User: The target is a CHRD domain-containing protein.

Target sequence: MRIQSLAPTLSALAVSTAFLFASPAMAETVKMKATLDGGQQNPAVTTRGKGTATLTFDTTSKKLSWNVKYSGLSGAATAAHIHGPAAMGENAGVAIPFKGKLKSPIKGSAVLTDAQAADLMAGKDYINVHTAANKDGEIRGQIEKAAAAM

Starting nanobody, with each chain numbered sequentially: QLQLVESGGGLVQAGGSLRLSCTASGRIYGAGWFRQGPGKEREFVASIFVNMEITYYADSVKGRFTISRDNAKNTLYLQMNSLKSEDTAVYYCAKVRANMSDEEYTSADDYDVWGKGTRVTVSS

Predicted complex (target, then binder):
């Protein structure tokens, strides 16, 4: 007499449906840079003015920090800002003003909105430094991601 | 081409209030209101630096007028309270030139796109 093979309840798909826990987005510090000159203005500006900027962006807090160094401006800087959204060679309004001291180096930080962060991460922002002789800007540099080596 | 359209002008009694609206066909980062009264030059009223909510006012309107914005609607507002007969004018909305440096934006030369204006009449 055969012993009944009881049907296994197959397939208990007990799945642990893997709850894909959405991994918390890892906090990331994105390093950025800009090279500032008169040739990047539209229309271009003839100037001895030059600059470099280093920036850090925290993708979780949306805090942007900047350090802008410049020399050779036609006069004292009257204002400085991040402008956007614009591609290189396009003009845009002010997105983020630099508050405080305008003597080199210009240092500061701001917490970005989602829209500002999206524009920045898309490479659609530039730094512009204004002088009395050049109200629309003397030196300008598109902000771009720096090489990933931290 | 960017366009600016003002609305909300009209007749109001002295001491009353009006709210002007300016709707833009595109994104604006800096804007202002100017006005031109009978026999007068166009004069600055108020400006706003949109992303930082920094505002500037002509002395003649401080404490009575408030400039504000709604970015979702691309709309600029001028709330005008405690209106006086001297506030009678055509009110113009304007967009700050791209690349502008002057945070106050008080000169008409700071602006490159202008609306057609809306008339405000304050009766005594």
């Amino acid at each position: 007499m055969r012993i009944q093979s009881l049907a296994p309840t197959l397939s208990a798909l007990a799945v642990s449906t893997a709850f894909l826990f959405a991994s918390p987005a890892m906090a990331e510090t994105v390093k950025m840079k800009a090279t500032l000159d008169g040739g990047q203005q539209n229309p271009a500006v003839t100037t001895r003015g030059k600059g470099t900027a280093t920036l850090t962006f925290d993708t979780t807090s949306k805090k942007l920090s900047w350090n802008v160094k410049y020399s050779g401006l036609s006069g004292a800087a009257t204002a400085a800002h991040i402008h956007g959204p614009a591609a290189m060679g396009e003009n845009a309004g002010v997105a983020i003003p630099f508050k405080g001291k305008l003597k080199s180096p210009i240092k500061g930080s701001a917490v970005l909105t989602d829209a500002q962060a999206a524009d920045l991460m898309a490479g659609k922002d530039y730094i512009n430094v204004h002088t009395a002789a050049n109200k629309d800007g003397e030196i300008r540099g598109q902000i771009e991601k720096a090489a990933a080596a931290m | 081409q960017l366009q600016l359209v003002e609305s909300g002008g009209g007749l109001v009694q002295a001491g009353g209030s009006l709210r002007l609206s300016c709707t833009a066909s595109g994104r604006i980062y800096g804007a202002g209101w100017f006005r031109q009264g009978p026999g007068k030059e166009r004069e600055f009223v108020a400006s706003i630096f949109v992303n930082m909510e920094i505002t500037y006012y002509a002395d003649s309107v401080k404490g009575r007028f408030t400039i504000s914005r709604d970015n979702a609607k691309n709309t600029l507002y001028l709330q005008m309270n405690s209106l006086k007969s001297e506030d009678t004018a055509v009110y113009y909305c304007a967009k700050v030139r791209a690349n502008m440096s002057d945070e106050e934006y008080t000169s008409a030369d700071d602006y490159d796109v202008w609306g057609k204006g809306t008339r405000v009449t304050v009766s005594s």

Expert: All structures and binding changes here are computed predictions, not measurements.

User: Would the binder with Arg97 to Asn and Ala98 to Arg bind less well than the start?

Expert: Yes, it is predicted to bind less well. Arg97 originally forms a salt bridge with target Asp136, while Ala98 rests against target Asn91 and Ala92. The variant has no reliable pose, so lost charge pairing and crowding are only possible explanations.

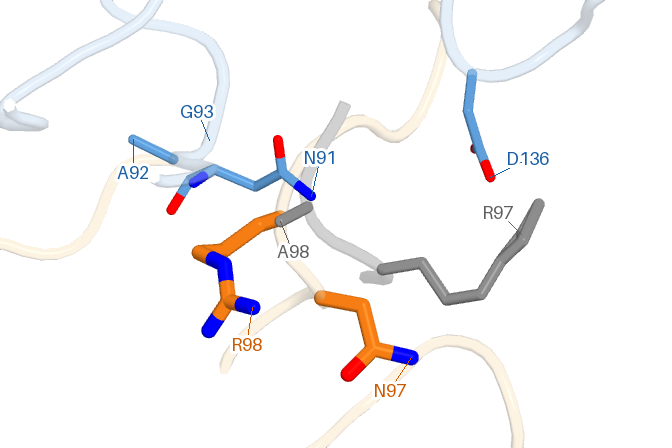
Arg97 to Asn and Ala98 to Arg, with old side chains gray, new ones orange, and target Asn91, Ala92 and Asp136 blue. Dashes in these pictures mark polar contacts in a single prediction; the text goes by what most predictions agree on, which may be fewer bonds.

User: Does Asn51 to Tyr make a better or a worse binder?

Expert: Neither; predicted binding stays comparable, and the start remains the running best. Asn51 hydrogen-bonds to the backbone of target Val94, whereas tyrosine meets target Ala95 and Gln116 and hydrogen-bonds to Asp119, apparently an even trade.

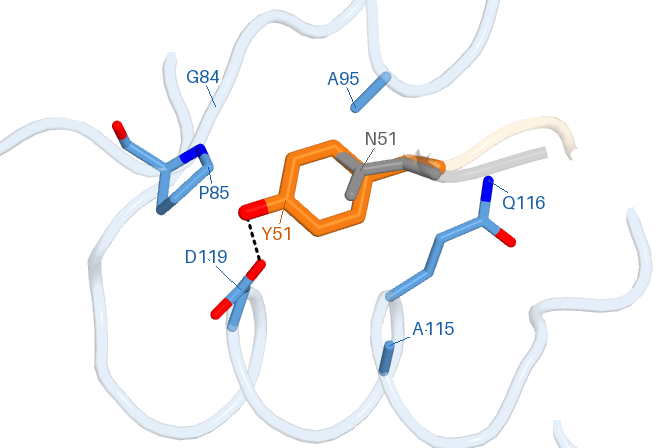
Asn51 to Tyr near target Ala95, Gln116 and Asp119, with the old binder overlaid on the new pose.

User: Do Phe49 to Tyr and Ala98 to Ile reduce affinity?

Expert: Yes, predicted affinity decreases. Phe49 lies against target Val94 and Pro97, but the variant cannot be placed confidently. Isoleucine may be too bulky beside target Asn91 and Ala92, though this step isolates neither substitution.

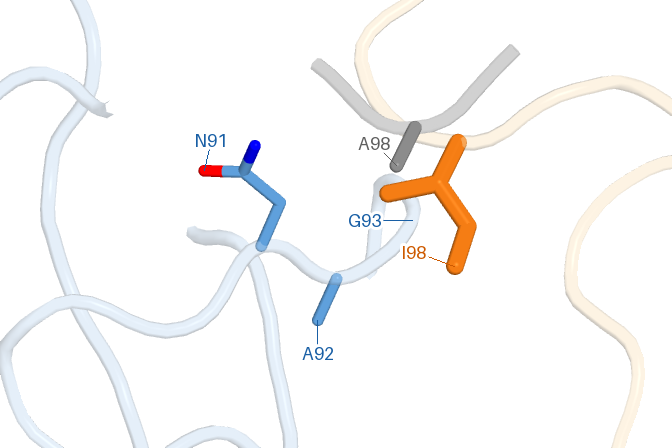
Ala98 to Ile beside target Asn91, Ala92 and Gly93.

User: How would Met100 to Glu change engagement with the target?

Expert: It weakens predicted engagement. Met100 only grazes a target patch that includes His81, Val94 and Asp136. Glutamate's placement is uncertain, but its charge may be unwelcome near that aspartate.

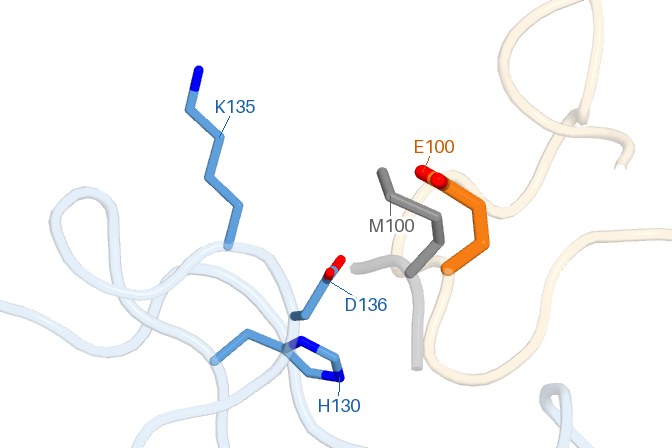
Met100 to Glu near target His130, Lys135 and Asp136.

User: Would the variant with Phe49 to Gly and Glu103 to Tyr bind less well than the running best?

Expert: Yes, weaker binding is expected. Glycine removes the ring that meets target Val94 and Pro97, while tyrosine replaces a glutamate that brushes target His81 and Pro97. The new pose is unresolved, and either change could be responsible.

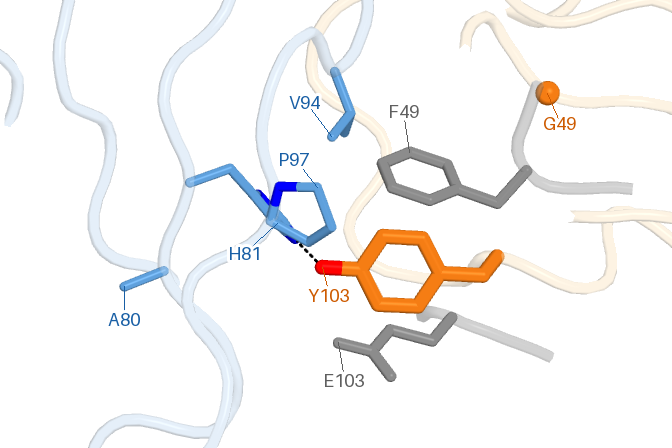
Phe49 to Gly and Glu103 to Tyr near target His81, Val94 and Pro97.

User: Is the binder better or worse with Arg27 to Tyr and Arg97 to Asn?

Expert: Worse, by prediction. The arginines form salt bridges with target Asp119 and Asp136, respectively. No dependable pose emerges, but neutral replacements presumably give up that attraction.

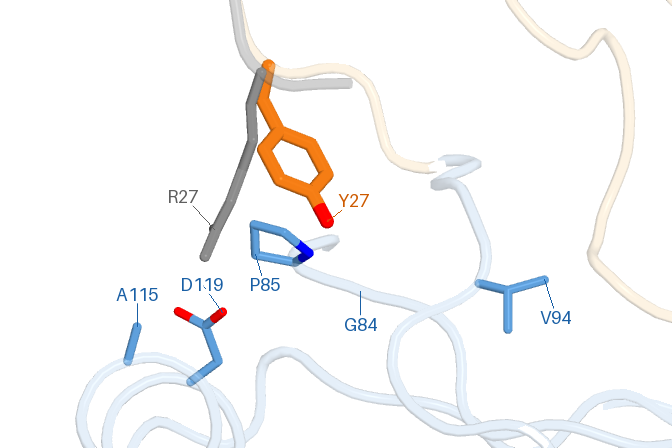
Arg27 to Tyr near target Pro85 and Asp119, with the variant overlaid on the earlier pose.

User: Does Asn99 to Asp reduce affinity?

Expert: Yes, computed affinity falls. Asn99 hydrogen-bonds to target Asn91, Tyr126 and Asn128, touches Asp136, and pairs backbones with Ala92. The variant's geometry is uncertain, but aspartate lacks the amide's hydrogen-bond donor and may repel target Asp136.

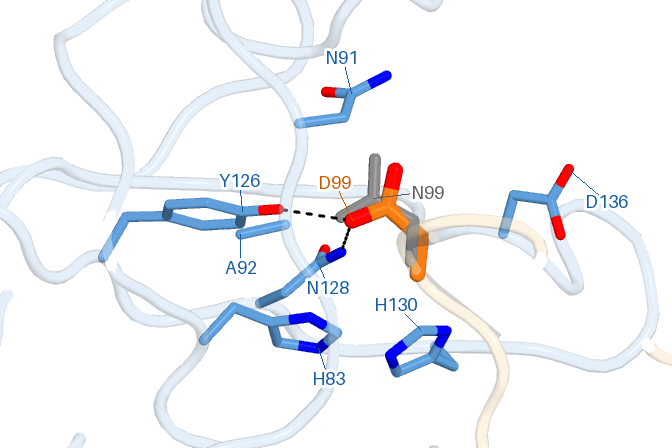
Asn99 to Asp among target Asn91, Tyr126, Asn128 and Asp136.

User: How would Phe49 to Tyr and Ile54 to Trp change engagement?

Expert: They leave predicted engagement about unchanged, so neither is kept. Tyr49 retains target Val94 but loses Pro97. Trp54 picks up that proline, where Ile54 only skims target Lys99, so the changes may offset each other.

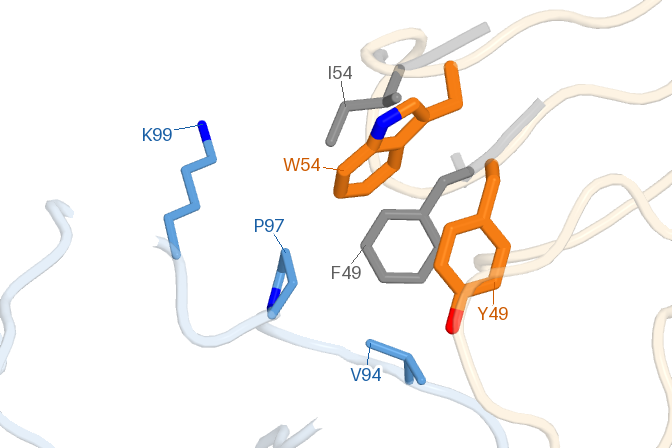
Phe49 to Tyr and Ile54 to Trp near target Val94, Pro97 and Lys99.

User: Would the variant with Asn51 to Thr and Asn99 to Ile bind less well?

Expert: Yes, modelled binding is weaker. Isoleucine cannot reproduce Asn99's side-chain hydrogen bonds, and Asn51's bond to target Val94 may also go. With paired substitutions and no trustworthy pose, the cause stays open.

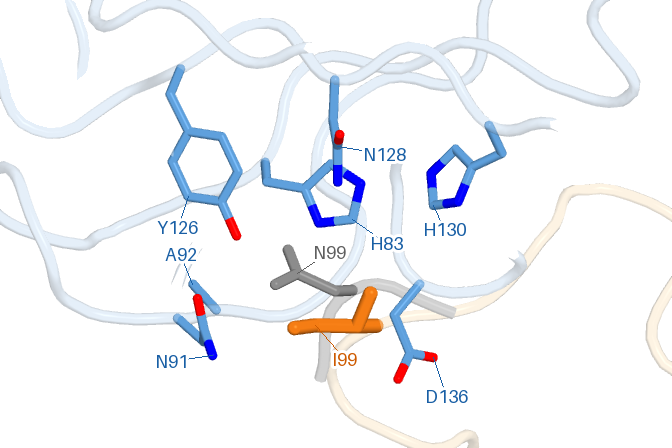
Asn99 to Ile among target Asn91, Tyr126 and Asn128.

User: Do Phe49 to Asp and Thr106 to Leu make a better or a worse binder?

Expert: Neither; it is predicted to stay comparable, and they are not kept. Aspartate replaces the ring against target Val94 and Pro97, while Thr106 has no stable contact to lose. That hints the ring is dispensable, although the variant's pose is doubtful.

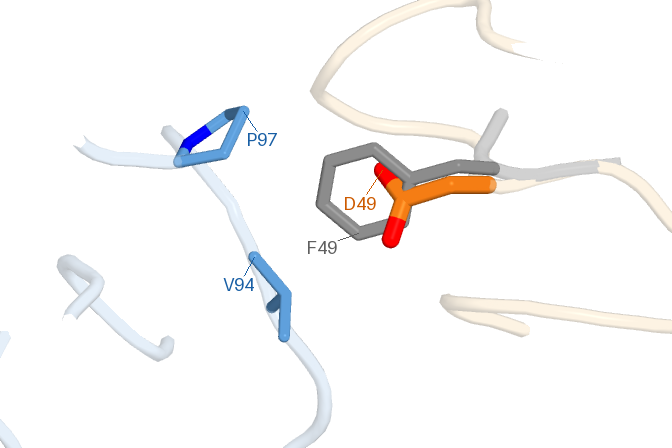
Phe49 to Asp near target Val94 and Pro97, with the variant overlaid on the earlier pose.

User: Does Ser101 to Thr reduce affinity?

Expert: Yes, affinity is expected to drop. Ser101 sits against target His130 and hydrogen-bonds to the backbone of Lys135. Threonine keeps the hydroxyl, so its extra methyl may crowd the site, though there is no firm pose to show this.

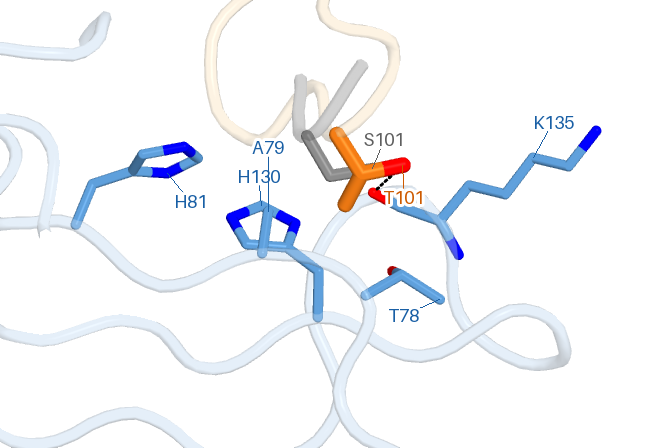
Ser101 to Thr beside target His130 and Lys135.

User: How would Met52 to Tyr and Ser101 to Leu change engagement?

Expert: They weaken modelled engagement. A rigid ring replaces the flexible methionine against target Pro97, and leucine removes the hydroxyl near target Lys135. Either could fit poorly, but their placement is uncertain.

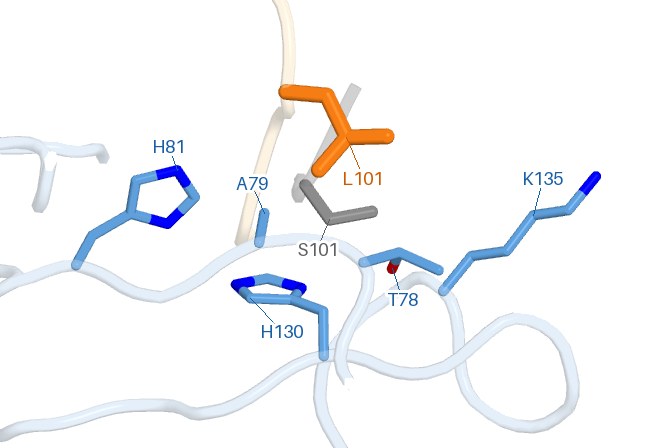
Ser101 to Leu near target His81, His130 and Lys135.

User: Would the Asn51 to Arg variant bind less well than the running best?

Expert: No, it is predicted to bind far better and replaces the start as the running best. In place of asparagine's bond to target Val94, arginine lies along target Pro85, Ala95 and Ala115, makes a backbone hydrogen bond with Gln116 and forms a salt bridge with Asp119. Its long, positively tipped chain seems suited to a nonpolar patch beside an acid. Binder Met52 also takes over from Phe49 against target Val94.

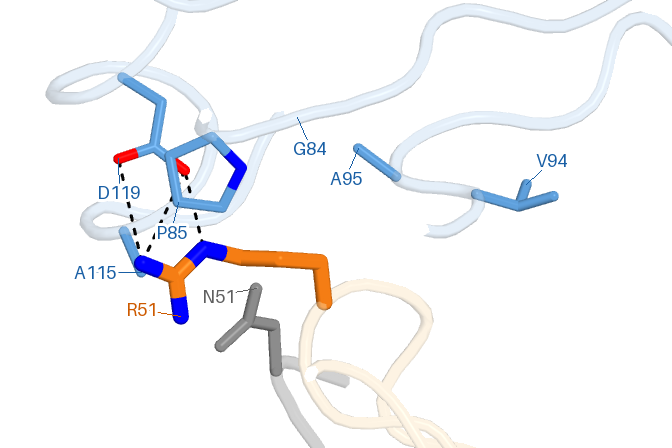
Asn51 to Arg near target Pro85, Ala95, Ala115 and Asp119, with the old binder overlaid on the new pose.

User: Is that design better or worse with Arg51 to Tyr and Met100 to Ser?

Expert: Far worse, by prediction, so both are dropped. Tyr51 touches only target Gln116, losing the salt bridge, while Ser100, like methionine, makes just glancing contacts. Target Val94 passes back from binder Met52 to Phe49. Losing arginine probably matters, since tyrosine only matches asparagine in the earlier step, but serine may contribute.

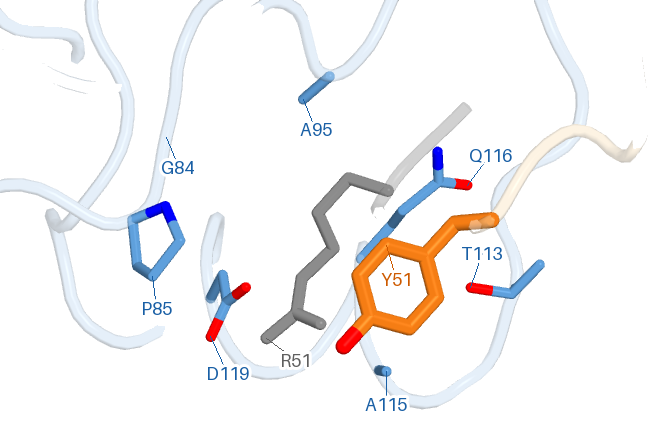
Arg51 to Tyr near target Pro85, Gln116 and Asp119.

User: Do Asp102 to Ile and Thr106 to Tyr reduce affinity?

Expert: No, predicted affinity increases, and both join the running best. Asp102 has no persistent contact, whereas isoleucine brushes target His81 and Val94. Binder position 106 still makes none, and Arg97 gains packing against target Asp136. A nonpolar residue may suit the valine's surroundings, but neither substitution can be credited alone.

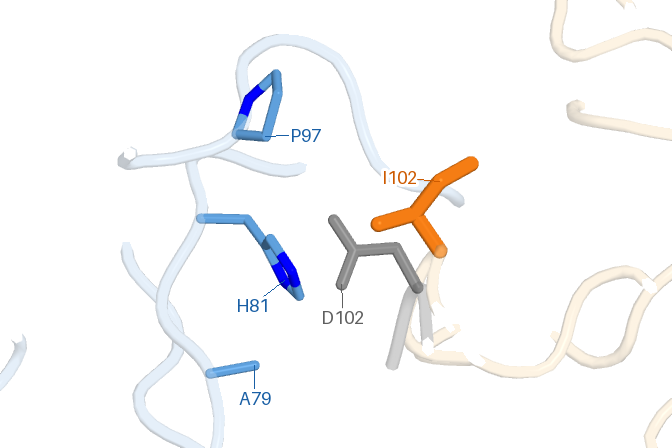
Asp102 to Ile near target Ala79, His81 and Pro97.

User: How would Ile54 to Thr and Val96 to Pro change engagement?

Expert: They strengthen predicted engagement, and both carry forward. Neither position holds a target contact before or after. Elsewhere, binder Ile102 settles against target Val94, binder Glu103 hydrogen-bonds to target His81, and binder Asp110 forms a salt bridge with target Lys135. Binder Tyr29 loses target Gly84 and Pro85, and binder Asn99 loses its backbone bond to target Ala92. The effect looks indirect, perhaps through reshaped loops.

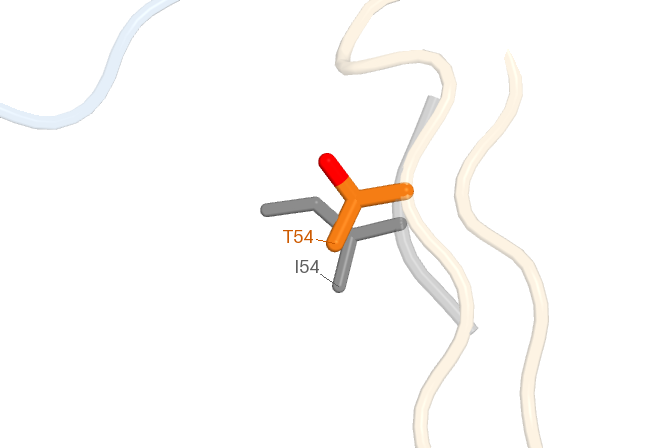
Ile54 to Thr, with no target residue close enough to draw.

User: Would the Arg51 to Asn variant bind less well than the running best?

Expert: Yes, it is predicted to bind less well, so arginine stays. Asparagine keeps contact with target Ala95 and Gln116 and bonds to the backbone of Gly84, but loses Pro85, Ala115 and the Asp119 salt bridge. This again suggests that reach and charge matter.

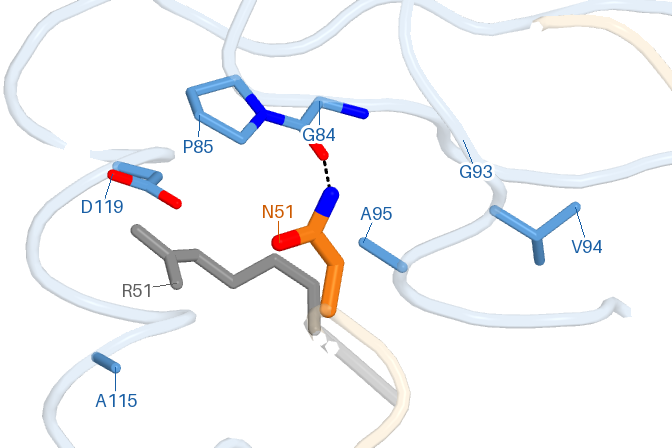
Arg51 to Asn near target Gly84, Pro85, Ala95 and Asp119.

User: Which design ranks best overall, and what does this target want?

Expert: The best combines Asn51 to Arg, Ile54 to Thr, Val96 to Pro, Asp102 to Ile and Thr106 to Tyr. It is predicted to bind far better than the start, with a confidently modelled interface.

Its sequence: QLQLVESGGGLVQAGGSLRLSCTASGRIYGAGWFRQGPGKEREFVASIFVRMETTYYADSVKGRFTISRDNAKNTLYLQMNSLKSEDTAVYYCAKPRANMSIEEYYSADDYDVWGKGTRVTVSS

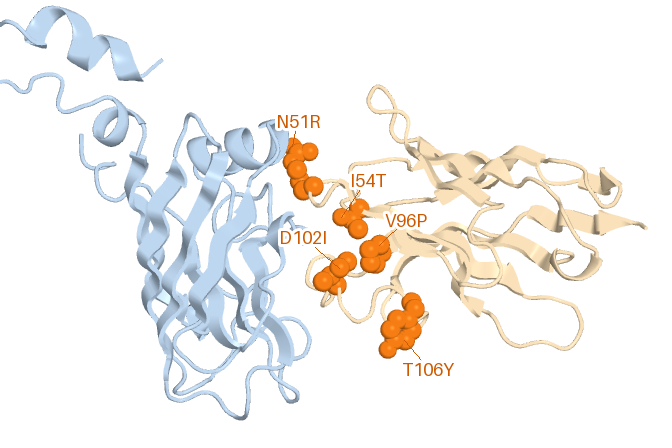
The final complex, with the target pale blue, the binder pale orange and side chains that differ from the start as orange spheres.

Most clearly, the predictions favor arginine at binder position 51, reaching across target Pro85, Ala95 and Ala115 to Asp119. They also favor a neutral amide at 99 for target Asn91, Tyr126 and Asn128, and a small serine at 101 beside target His130.

Paired substitutions give more tentative support to a positive charge at binder position 97 facing target Asp136, a small residue at 98 against target Asn91 and Ala92, and nonpolar side chains at 52 and 102 around target Val94. Binder Thr54 and Pro96 are favored together, possibly for helping Glu103 and Asp110 reach target His81 and Lys135.

The predictions argue against acids at binder positions 99 and 100, added bulk at 101 and probably 98, and trading Arg51 for asparagine or tyrosine.